Substitutions in a nanobody against a Knr4/Smi1-like protein

The target was a Knr4/Smi1-like domain-containing protein from Bacteroidota.

Target sequence: MDYFDLVLEKIFSFENLGIKKMNNGAVLIGAAPHVAQKAFNHGIFKPLESKDIDFLEMENKTSLPKDYIDFLTQKSNGLNYFVGCLSFDGLRKQLGRDEEAAAQPFSLSDTNVWEKPKNAKPEYFFIGGYGYDGSKLYIDKITNKVHYCARRDATSLKEWNNFEEMMISETERIFKLFDDKGVRLVTSKETLPI

Starting nanobody, numbered sequentially along the chain: QVQLQESGGGLVQPGGSLRLSCAASGFTFDDDDMYWVRQAPEKGLEWVSTIRPSRRRAYYKDSVKGRFTVSRDNAKNTLYLQMNSLKPEDAAQYYCARTPPRLAYDDYYDYRGQGTQVTVSS

In silico complex, binder last:
Amino acid sequence: MDYFDLVLEKIFSFENLGIKKMNNGAVLIGAAPHVAQKAFNHGIFKPLESKDIDFLEMENKTSLPKDYIDFLTQKSNGLNYFVGCLSFDGLRKQLGRDEEAAAQPFSLSDTNVWEKPKNAKPEYFFIGGYGYDGSKLYIDKITNKVHYCARRDATSLKEWNNFEEMMISETERIFKLFDDKGVRLVTSKETLPI
Amino acid sequence: QVQLQESGGGLVQPGGSLRLSCAASGFTFDDDDMYWVRQAPEKGLEWVSTIRPSRRRAYYKDSVKGRFTVSRDNAKNTLYLQMNSLKPEDAAQYYCARTPPRLAYDDYYDYRGQGTQVTVSS
């Protein structure tokens, strides 16, 4: 089973709460008025083309991990769960908070170019994080493992063997922490993987 | 408690300049994106600019790009907005704001002050 089949099953289980399809190809799933009037629980975005990967590699001055290139080009340009409780980053073309902000992923370049945690090694590539405290996920390009770390310190606090294992594990875990309307059943801190 | 106090507004002629300040307390200022938003009478909040914790990544609404500059002094917990070449459409109450990290929608801001009024007389 493809890990993205699980992702789609989980996010679209919220479709009865509404779907908003954006002009840029983003799909926002499950209205979340308990968070804010215009909020949606989940978001997926139009997959990237090869030229977008070239741009990202030029902008980040490094190669992207293959597993993440495959995600971005074959599945989605990023992913948001539960209004950013857990999100996976992509190429963000408009970097403001105007009317289109919800229709774009968080930016890969914000962390990897501008806000890199201390102790990050050159082979680390940051791919997402958690809304509670801004803690992060990265791929170690040498080992192909995924790591969880604090917002400002890349020291590994938890790991998964690869991207697919992390995606399955975290998608299953996160979706158990919210009810069928996207209301959190635990404290905000308990949404962290540790 | 989060507290944000804006200052520096006033009356200027078109083409004039103002510098707004925002004093922040009650949170770890260094960790957060900070925002300037504005509200004209009987209109909704409008995003103006964002500045990332690093101070080197700033973003602007297209209509103010090139005229406005956002900056921050993390040692003083202070956010600034330098506004040049002001136009009548820039007249509004200006607020500084923050959001939680990784917030995936565009209309929630955590702000506490009264704002500061910018008036541009023709």
């Amino acid at each position: 089973m493809d890990y993205f089949d699980l992702v789609l099953e989980k996010i679209f289980s919220f479709e009865n709460l509404g779907i908003k399809k954006m002009n840029n190809g983003a799909v926002l799933i499950g209205a979340a008025p308990h968070v804010a009037q215009k909020a949606f629980n989940h978001g997926i975005f139009k997959p990237l083309e090869s030229k977008d990967i070239d741009f990202l590699e030029m902008e980040n001055k490094t190669s992207l991990p293959k597993d993440y290139i495959d995600f971005l080009t074959q599945k989605s340009n990023g992913l948001n769960y539960f209004v950013g409780c857990l999100s996976f980053d992509g190429l963000r073309k408009q970097l403001g908070r105007d009317e289109e902000a919800a229709a774009q992923p968080f930016s890969l370049s914000d962390t990897n170019v501008w806000e890199k945690p201390k102790n990050a090694k050159p082979e680390y590539f940051f791919i997402g994080g958690y809304g509670y405290d801004g803690s992060k996920l990265y791929i170690d390009k040498i080992t192909n493992k995924v790591h969880y770390c604090a917002r400002r310190d890349a020291t590994s606090l938890k790991e998964w063997n690869n991207f697919e294992e992390m995606m399955i594990s975290e998608t299953e875990r996160i979706f158990k922490l919210f009810d069928d309307k996207g209301v959190r059943l635990v404290t905000s801190k308990e949404t962290l993987p540790i | 408690q989060v507290q944000l106090q804006e200052s520096g507004g006033g009356l200027v002629q078109p083409g004039g300049s103002l510098r707004l300040s925002c004093a922040a307390s009650g949170f770890t200022f260094d960790d957060d994106d900070m925002y300037w938003v504005r509200q004209a009478p009987e209109k909704g909040l409008e995003w103006v600019s964002t500045i990332r914790p690093s101070r080197r990544r700033a973003y602007y609404k297209d209509s103010v790009k090139g005229r406005f500059t956002v900056s921050r002094d993390n040692a003083k917990n202070t956010l600034y907005l330098q506004m040049n070449s002001l136009k009548p459409e820039d007249a509004a109450q200006y607020y500084c704001a923050r959001t939680p990290p990784r917030l995936a929608y565009d209309d929630y801001y955590d702000y506490r002050g009264q704002g500061t009024q910018v008036t541009v007389s023709s």

All structures and outcomes here came from computational prediction, and none was measured at the bench.

The first step was R52L in CDR2, where the nanobody's arginine had formed a salt bridge with target D110. The variant ranked higher than the start and became the parent sequence. L52 lay against target D110 and E115, while framework W47 shifted from target R97 to L95. Giving up an ion pair beside an acidic patch may look costly, but exposed salt bridges often contribute little, and a compact leucine probably fitted the nonpolar stems of those side chains better.

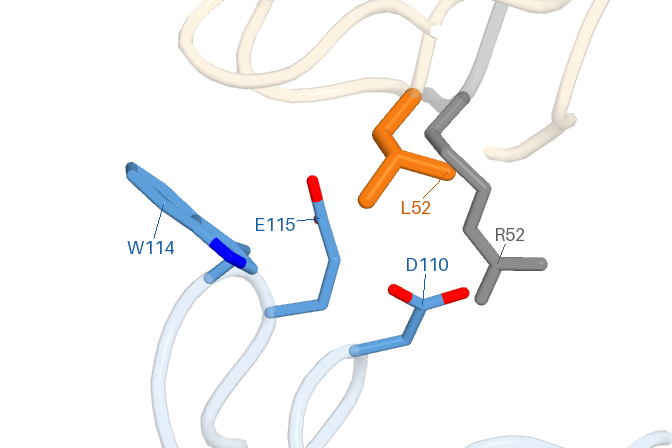
R52L beside target D110, W114 and E115, with the old side chain in gray, the new one in orange and target residues in blue. Here and below, any dashes link polar atoms that lie close in one sampled model; a bond that most other predictions lack is treated as absent in the text.

The second step combined A104N and D106F in CDR3. A104 had touched target N80, V83 and F106, and D106 had rested against target K38, D98 and E99, close to the negative charge of E99. The pair brought a predicted gain, and both substitutions joined R52L in the parent sequence. N104 hydrogen-bonded to the backbone of target Q104 and still touched target F106, while the nanobody's new F106 kept the aspartate's neighbours. The added hydrogen bond, the relief of charge repulsion or both could have been responsible, since neither substitution was tried alone.

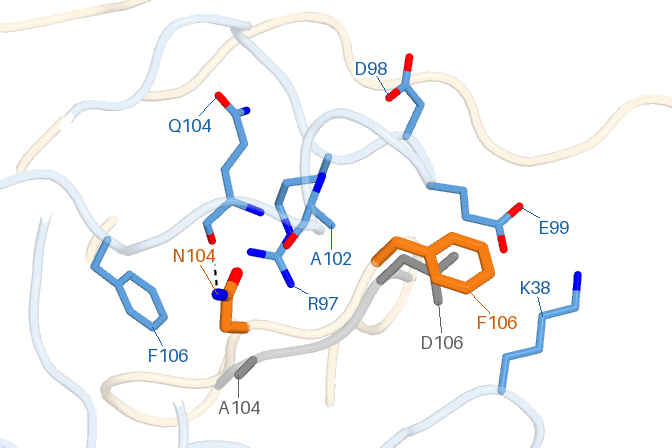
A104N and D106F among target K38, R97, D98, E99, A102, Q104 and F106.

Next came S54R in CDR2, at a serine that had hydrogen-bonded to target E115 through both its backbone and its hydroxyl. This variant scored below the parent sequence and was set aside. R54 made a salt bridge with E115, but it also came close to target R152, and the nanobody's R102 now sat near target K136. The ion pair apparently could not make up for the lost hydrogen bonds and the nearby positive charges.

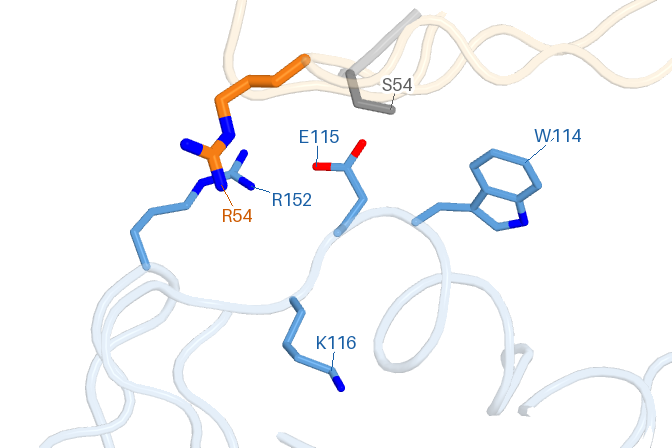
S54R with target W114, E115, K116 and R152.

R57W replaced a CDR2 arginine that had lain against target W114. The result was a large predicted loss. The variant could not be placed reliably on the target, so there were no new contacts to interpret. Arginine can lay its flat, charged end over an indole ring, and a bulky, neutral tryptophan may have been unable to reproduce that arrangement.

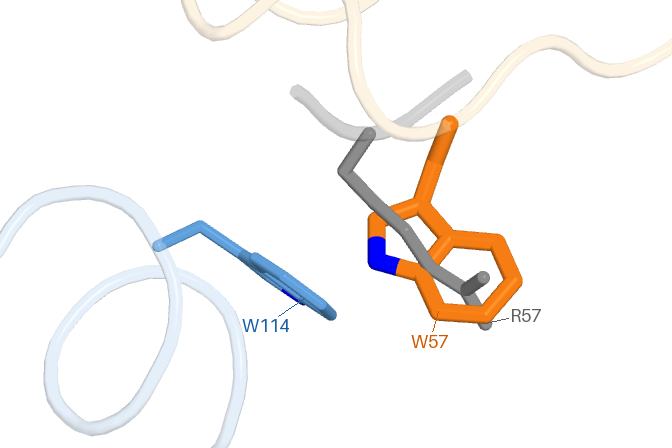
R57W next to target W114.

In CDR3, Y109R changed a tyrosine that had leaned on target R97. The ranking hardly moved, and the parent sequence was retained. R109 ended up near the like charge of target K38, and the nanobody's Y108 traded its backbone hydrogen bond to target R97 for a packing contact. Farther away, D31 gained contact with target R151 and P101 lost it with target D133. The tyrosine seemed dispensable, perhaps because other nanobody residues still surrounded R97.

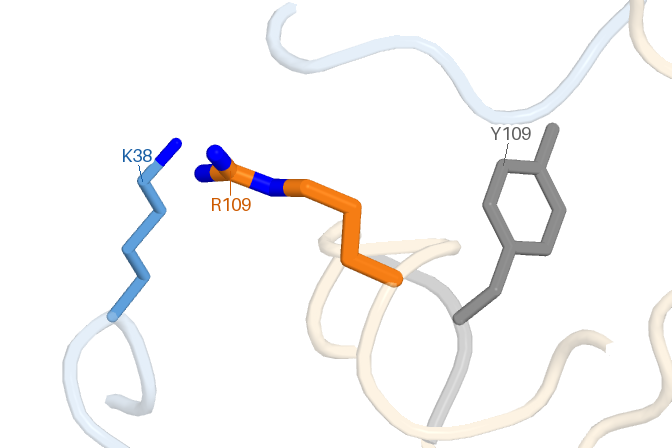
Y109R near target K38, with the earlier nanobody superimposed on the variant's pose.

The sixth step paired R56Q in CDR2 with Y108E in CDR3. R56 had touched target W114, and the backbone of Y108 had hydrogen-bonded to target R97. This variant scored about level with the parent sequence, and neither substitution was kept. Q56 still lay against W114, whereas E108 had no persistent partner, and the nanobody's Y105 lost its contact with target A36 and its backbone bond to R97. Glutamine appeared to be an adequate stand-in at 56, though the contacts did not explain why the CDR3 losses cost so little.

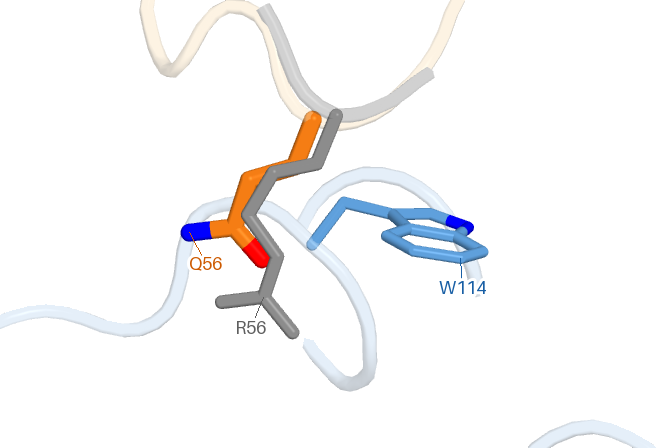
R56Q alongside target W114.

L103G and N104D were then made together in CDR3. L103 had rested on target V83, while N104 had bonded to the backbone of target Q104 and touched target F106. The double variant ranked lower. G103 only grazed target V83 and F106, and D104 kept just a glancing contact with V83. The loop loosened elsewhere too: R102 left target G131, the nanobody's F106 left target D98, and Y108 lost its bond to target R97. Glycine removed hydrophobic surface, and aspartate lacked the side-chain hydrogen-bond donor of asparagine, so either could have caused the loss.

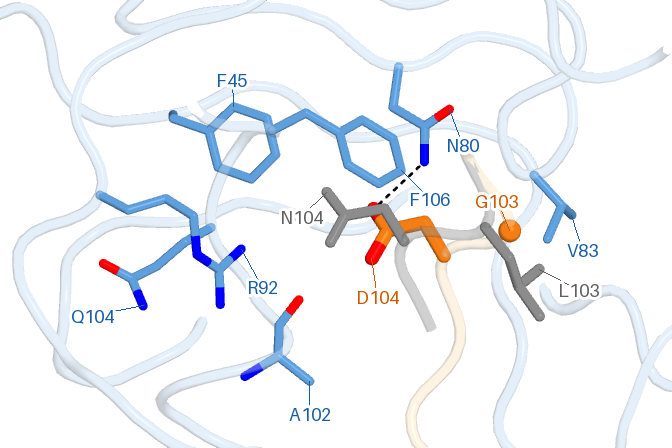
L103G and N104D amid target F45, N80, V83, R92, A102, Q104 and F106.

Y105F took the hydroxyl off a CDR3 tyrosine that had sat against target A36 and A39, with its backbone bonded to target R97. The prediction was essentially unchanged, and tyrosine stayed in the parent sequence. F105 kept both alanine contacts and reached target V83, although the backbone bond was gone. On this largely nonpolar patch, the ring probably mattered more than the hydroxyl.

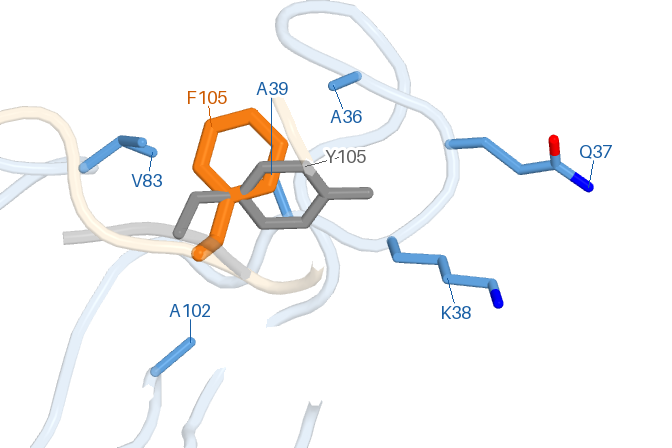
Y105F with target A36, Q37, K38, A39, V83 and A102.

The ninth step, P53K, altered a CDR2 proline that had nestled against target E115. It scored far below the parent sequence, and no dependable binding arrangement emerged. A lysine might seem a natural partner for E115, but target R151 and R152 were also nearby. Repulsion from those arginines and the loss of proline's restraint on the loop were both plausible causes.

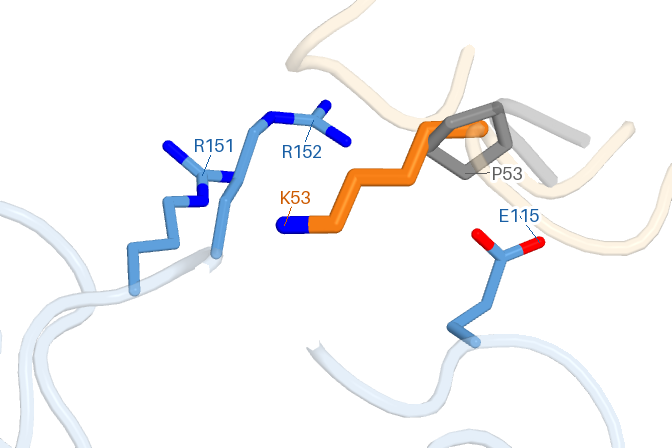
P53K superimposed on the parent sequence's pose, with target E115, R151 and R152.

At the base of CDR3, T99R replaced a threonine that had only brushed target R97. A large predicted loss followed, with the nanobody's position on the target left uncertain. A long, positive side chain here may have repelled R97 or crowded the residues supporting the loop. Light contact with the target evidently did not mean that the position was free to vary.

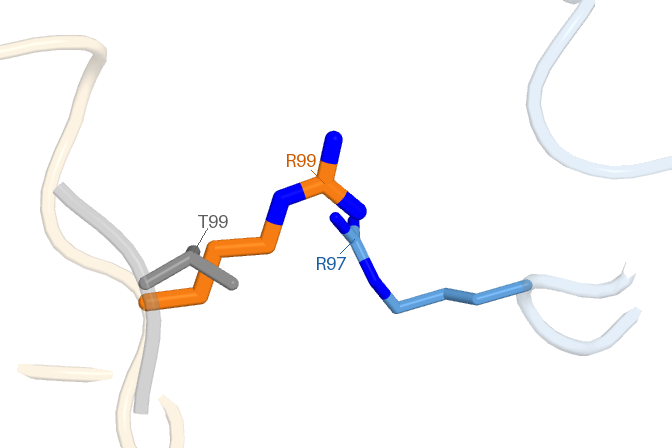
T99R overlaid on the parent sequence's pose beside target R97.

P53N returned to the CDR2 proline that had lain against target E115. This variant ranked lower than the parent sequence, though less severely than the lysine had. N53 made only marginal contact with target E115, R151 and R152. Around it, L52 and Y59 lost their packing against target D110, the nanobody's D33 approached the like charge of E115, and W47 slid from target L95 back to R97. Since a neutral replacement also lost ground, proline's shape and rigidity were probably helping to hold CDR2 in register.

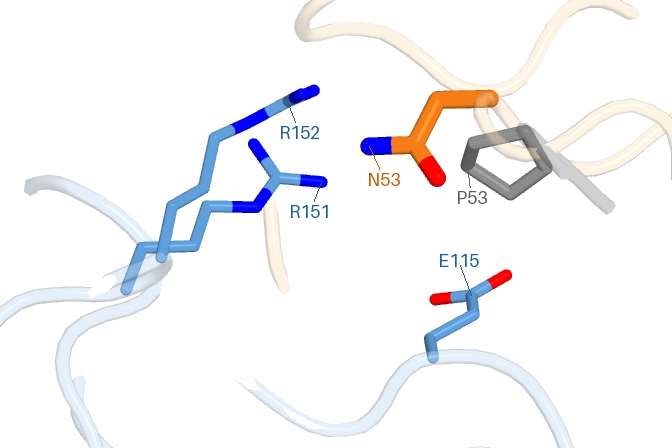
P53N facing target E115, R151 and R152.

S54G removed the side chain of the CDR2 serine whose hydroxyl and backbone had both bonded to target E115. The outcome was a predicted loss. G54 made no lasting contact with the target, so even the backbone bond had gone. Taken with S54R, this suggested that the site favored a small hydrogen-bond donor held at the proper distance from E115, which neither glycine nor arginine supplied.

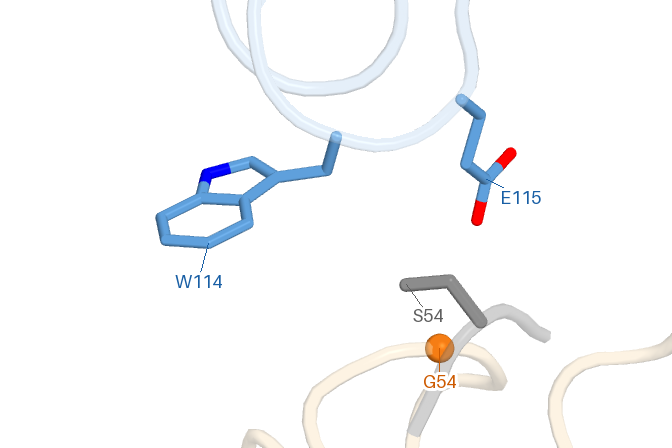
S54G near target W114 and E115.

The thirteenth step combined N104G and Y105H in CDR3. N104 had engaged target F106 and the backbone of Q104, while Y105 had covered target A36 and A39 and made a backbone bond to R97. The pair ranked far lower than the parent sequence. G104 merely skimmed target V83, A102 and F106, whereas H105 touched target K38 and A39 and kept the bond to R97. The nanobody's R102 also lost contact with target G131 and moved near target K136. A more flexible loop without the asparagine's bond was one likely cause, but the smaller, more polar ring at 105 could have contributed as well.

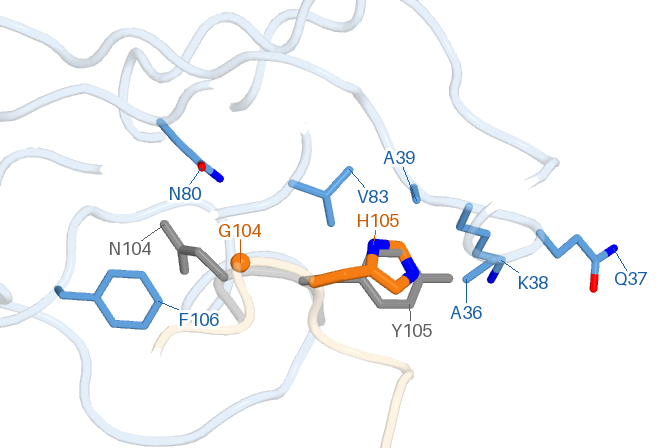
N104G and Y105H among target A36, Q37, K38, A39, N80, V83 and F106.

In CDR1, Y35Q exchanged a tyrosine that had pressed against target R97. It scored below the parent sequence. Q35 still touched R97 and even added a hydrogen bond to it, and W47 gained contact with the same arginine, while R102 lost target G131. The contacts alone did not clearly explain the drop. An aromatic face may simply have suited the arginine better than a flexible amide did.

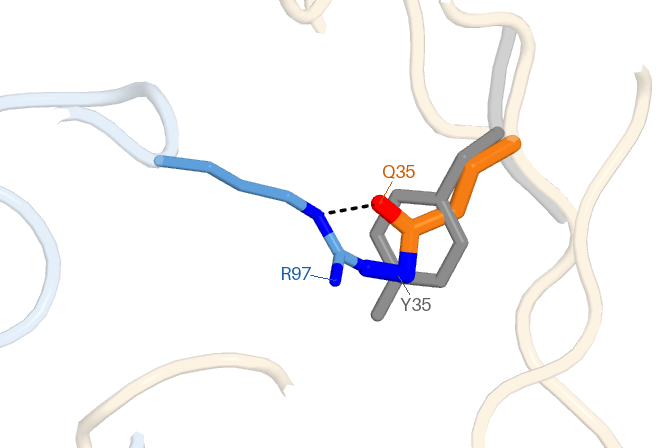
Y35Q against target R97.

R57S put a small polar residue in place of the CDR2 arginine that had rested on target W114. The predicted loss was large, and no trustworthy complex was obtained. With serine and tryptophan both faring badly, excess bulk could not be the whole explanation. The position more likely depended on arginine's reach and positive charge, which suited W114 and its acidic surroundings.

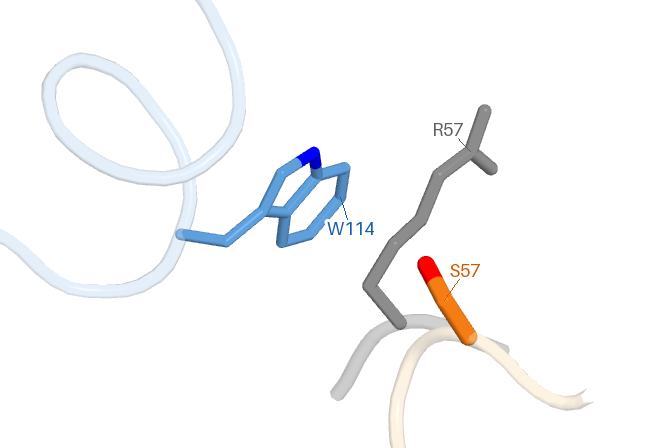
R57S beside target W114.

D31S in CDR1 was then paired with L52I in CDR2. D31 had made a salt bridge with target R152 and a backbone hydrogen bond to R151, and L52 had by now settled against target D110, W114 and E115. This variant scored far below the parent sequence. S31 scarcely reached the two arginines, and I52 had no consistent contact. S54 also lost its backbone bond to E115, and Y59 its packing against D110. Removing the negative charge and introducing a beta-branched side chain could each have unseated this side of the interface, and their shares could not be separated.

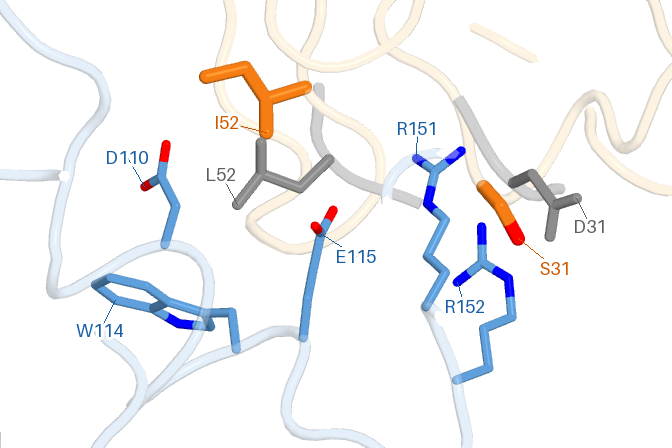
D31S and L52I with target D110, W114, E115, R151 and R152.

R55G changed a CDR2 arginine that had made no regular contact with the target. It produced a large predicted gain and was carried into the parent sequence. G55 only grazed target E115, and D31 gained packing against target R151, changes too modest to explain the size of the effect. Glycine may have allowed a more comfortable turn in CDR2, or removing a positive charge may have eased the approach to target R151 and R152.

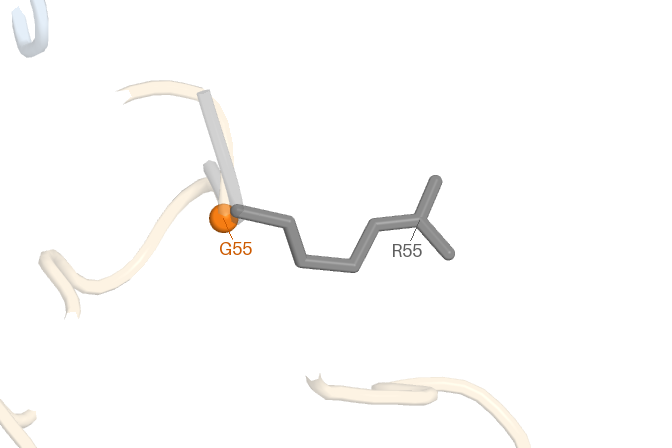
R55G in the nanobody, with no target residue near enough to be drawn.

That variant was the best of the series. It carried R52L, R55G, A104N and D106F, ranked far higher than the start, and had a confidently predicted interface.

Final sequence: QVQLQESGGGLVQPGGSLRLSCAASGFTFDDDDMYWVRQAPEKGLEWVSTILPSGRRAYYKDSVKGRFTVSRDNAKNTLYLQMNSLKPEDAAQYYCARTPPRLNYFDYYDYRGQGTQVTVSS

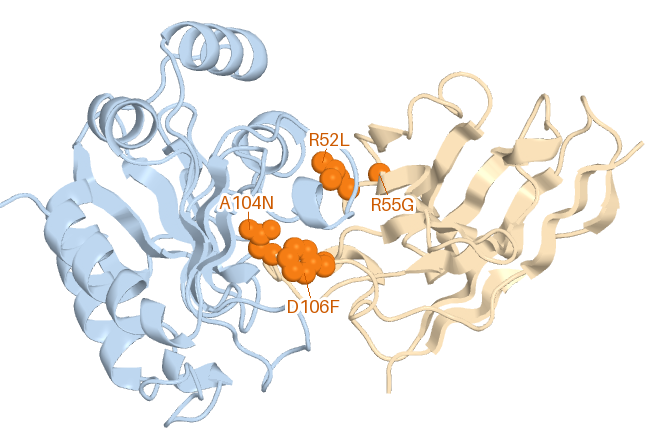
The whole final complex, with the target in pale blue, the nanobody in pale orange and the side chains that differ from the start as orange spheres.

Overall, the predictions favored a CDR2 closely fitted to target D110, W114 and E115. That meant leucine at 52, proline at 53, a small hydrogen-bonding serine at 54, glycine at 55 and arginine at 57. Beside it, the nanobody's acidic D30, D31 and D32 paired with target R151 and R152 in the final model, and an aromatic residue at 35 was preferred to glutamine against target R97.

In CDR3, R102 appeared to be an anchor, bonding to target S87, D89 and the backbone of G129, although it was never varied. The favored loop kept threonine at 99 and leucine at 103, with asparagine at 104 reaching the backbone of target Q104, tyrosine or phenylalanine at 105 over target A36 and A39, and phenylalanine at 106 beside target E99. The evidence for 31, 103, 104 and 106 came only from paired substitutions. Positions 56, 108 and 109 tolerated the replacements tried.

The predictions argued against long, positive side chains at 53, 54, 55 and 99, against replacing P53 or R57, and against stripping S54 or the 103 to 104 stretch down to glycine. Despite the target's acidic patches, a close fit generally counted for more in these predictions than added positive charge.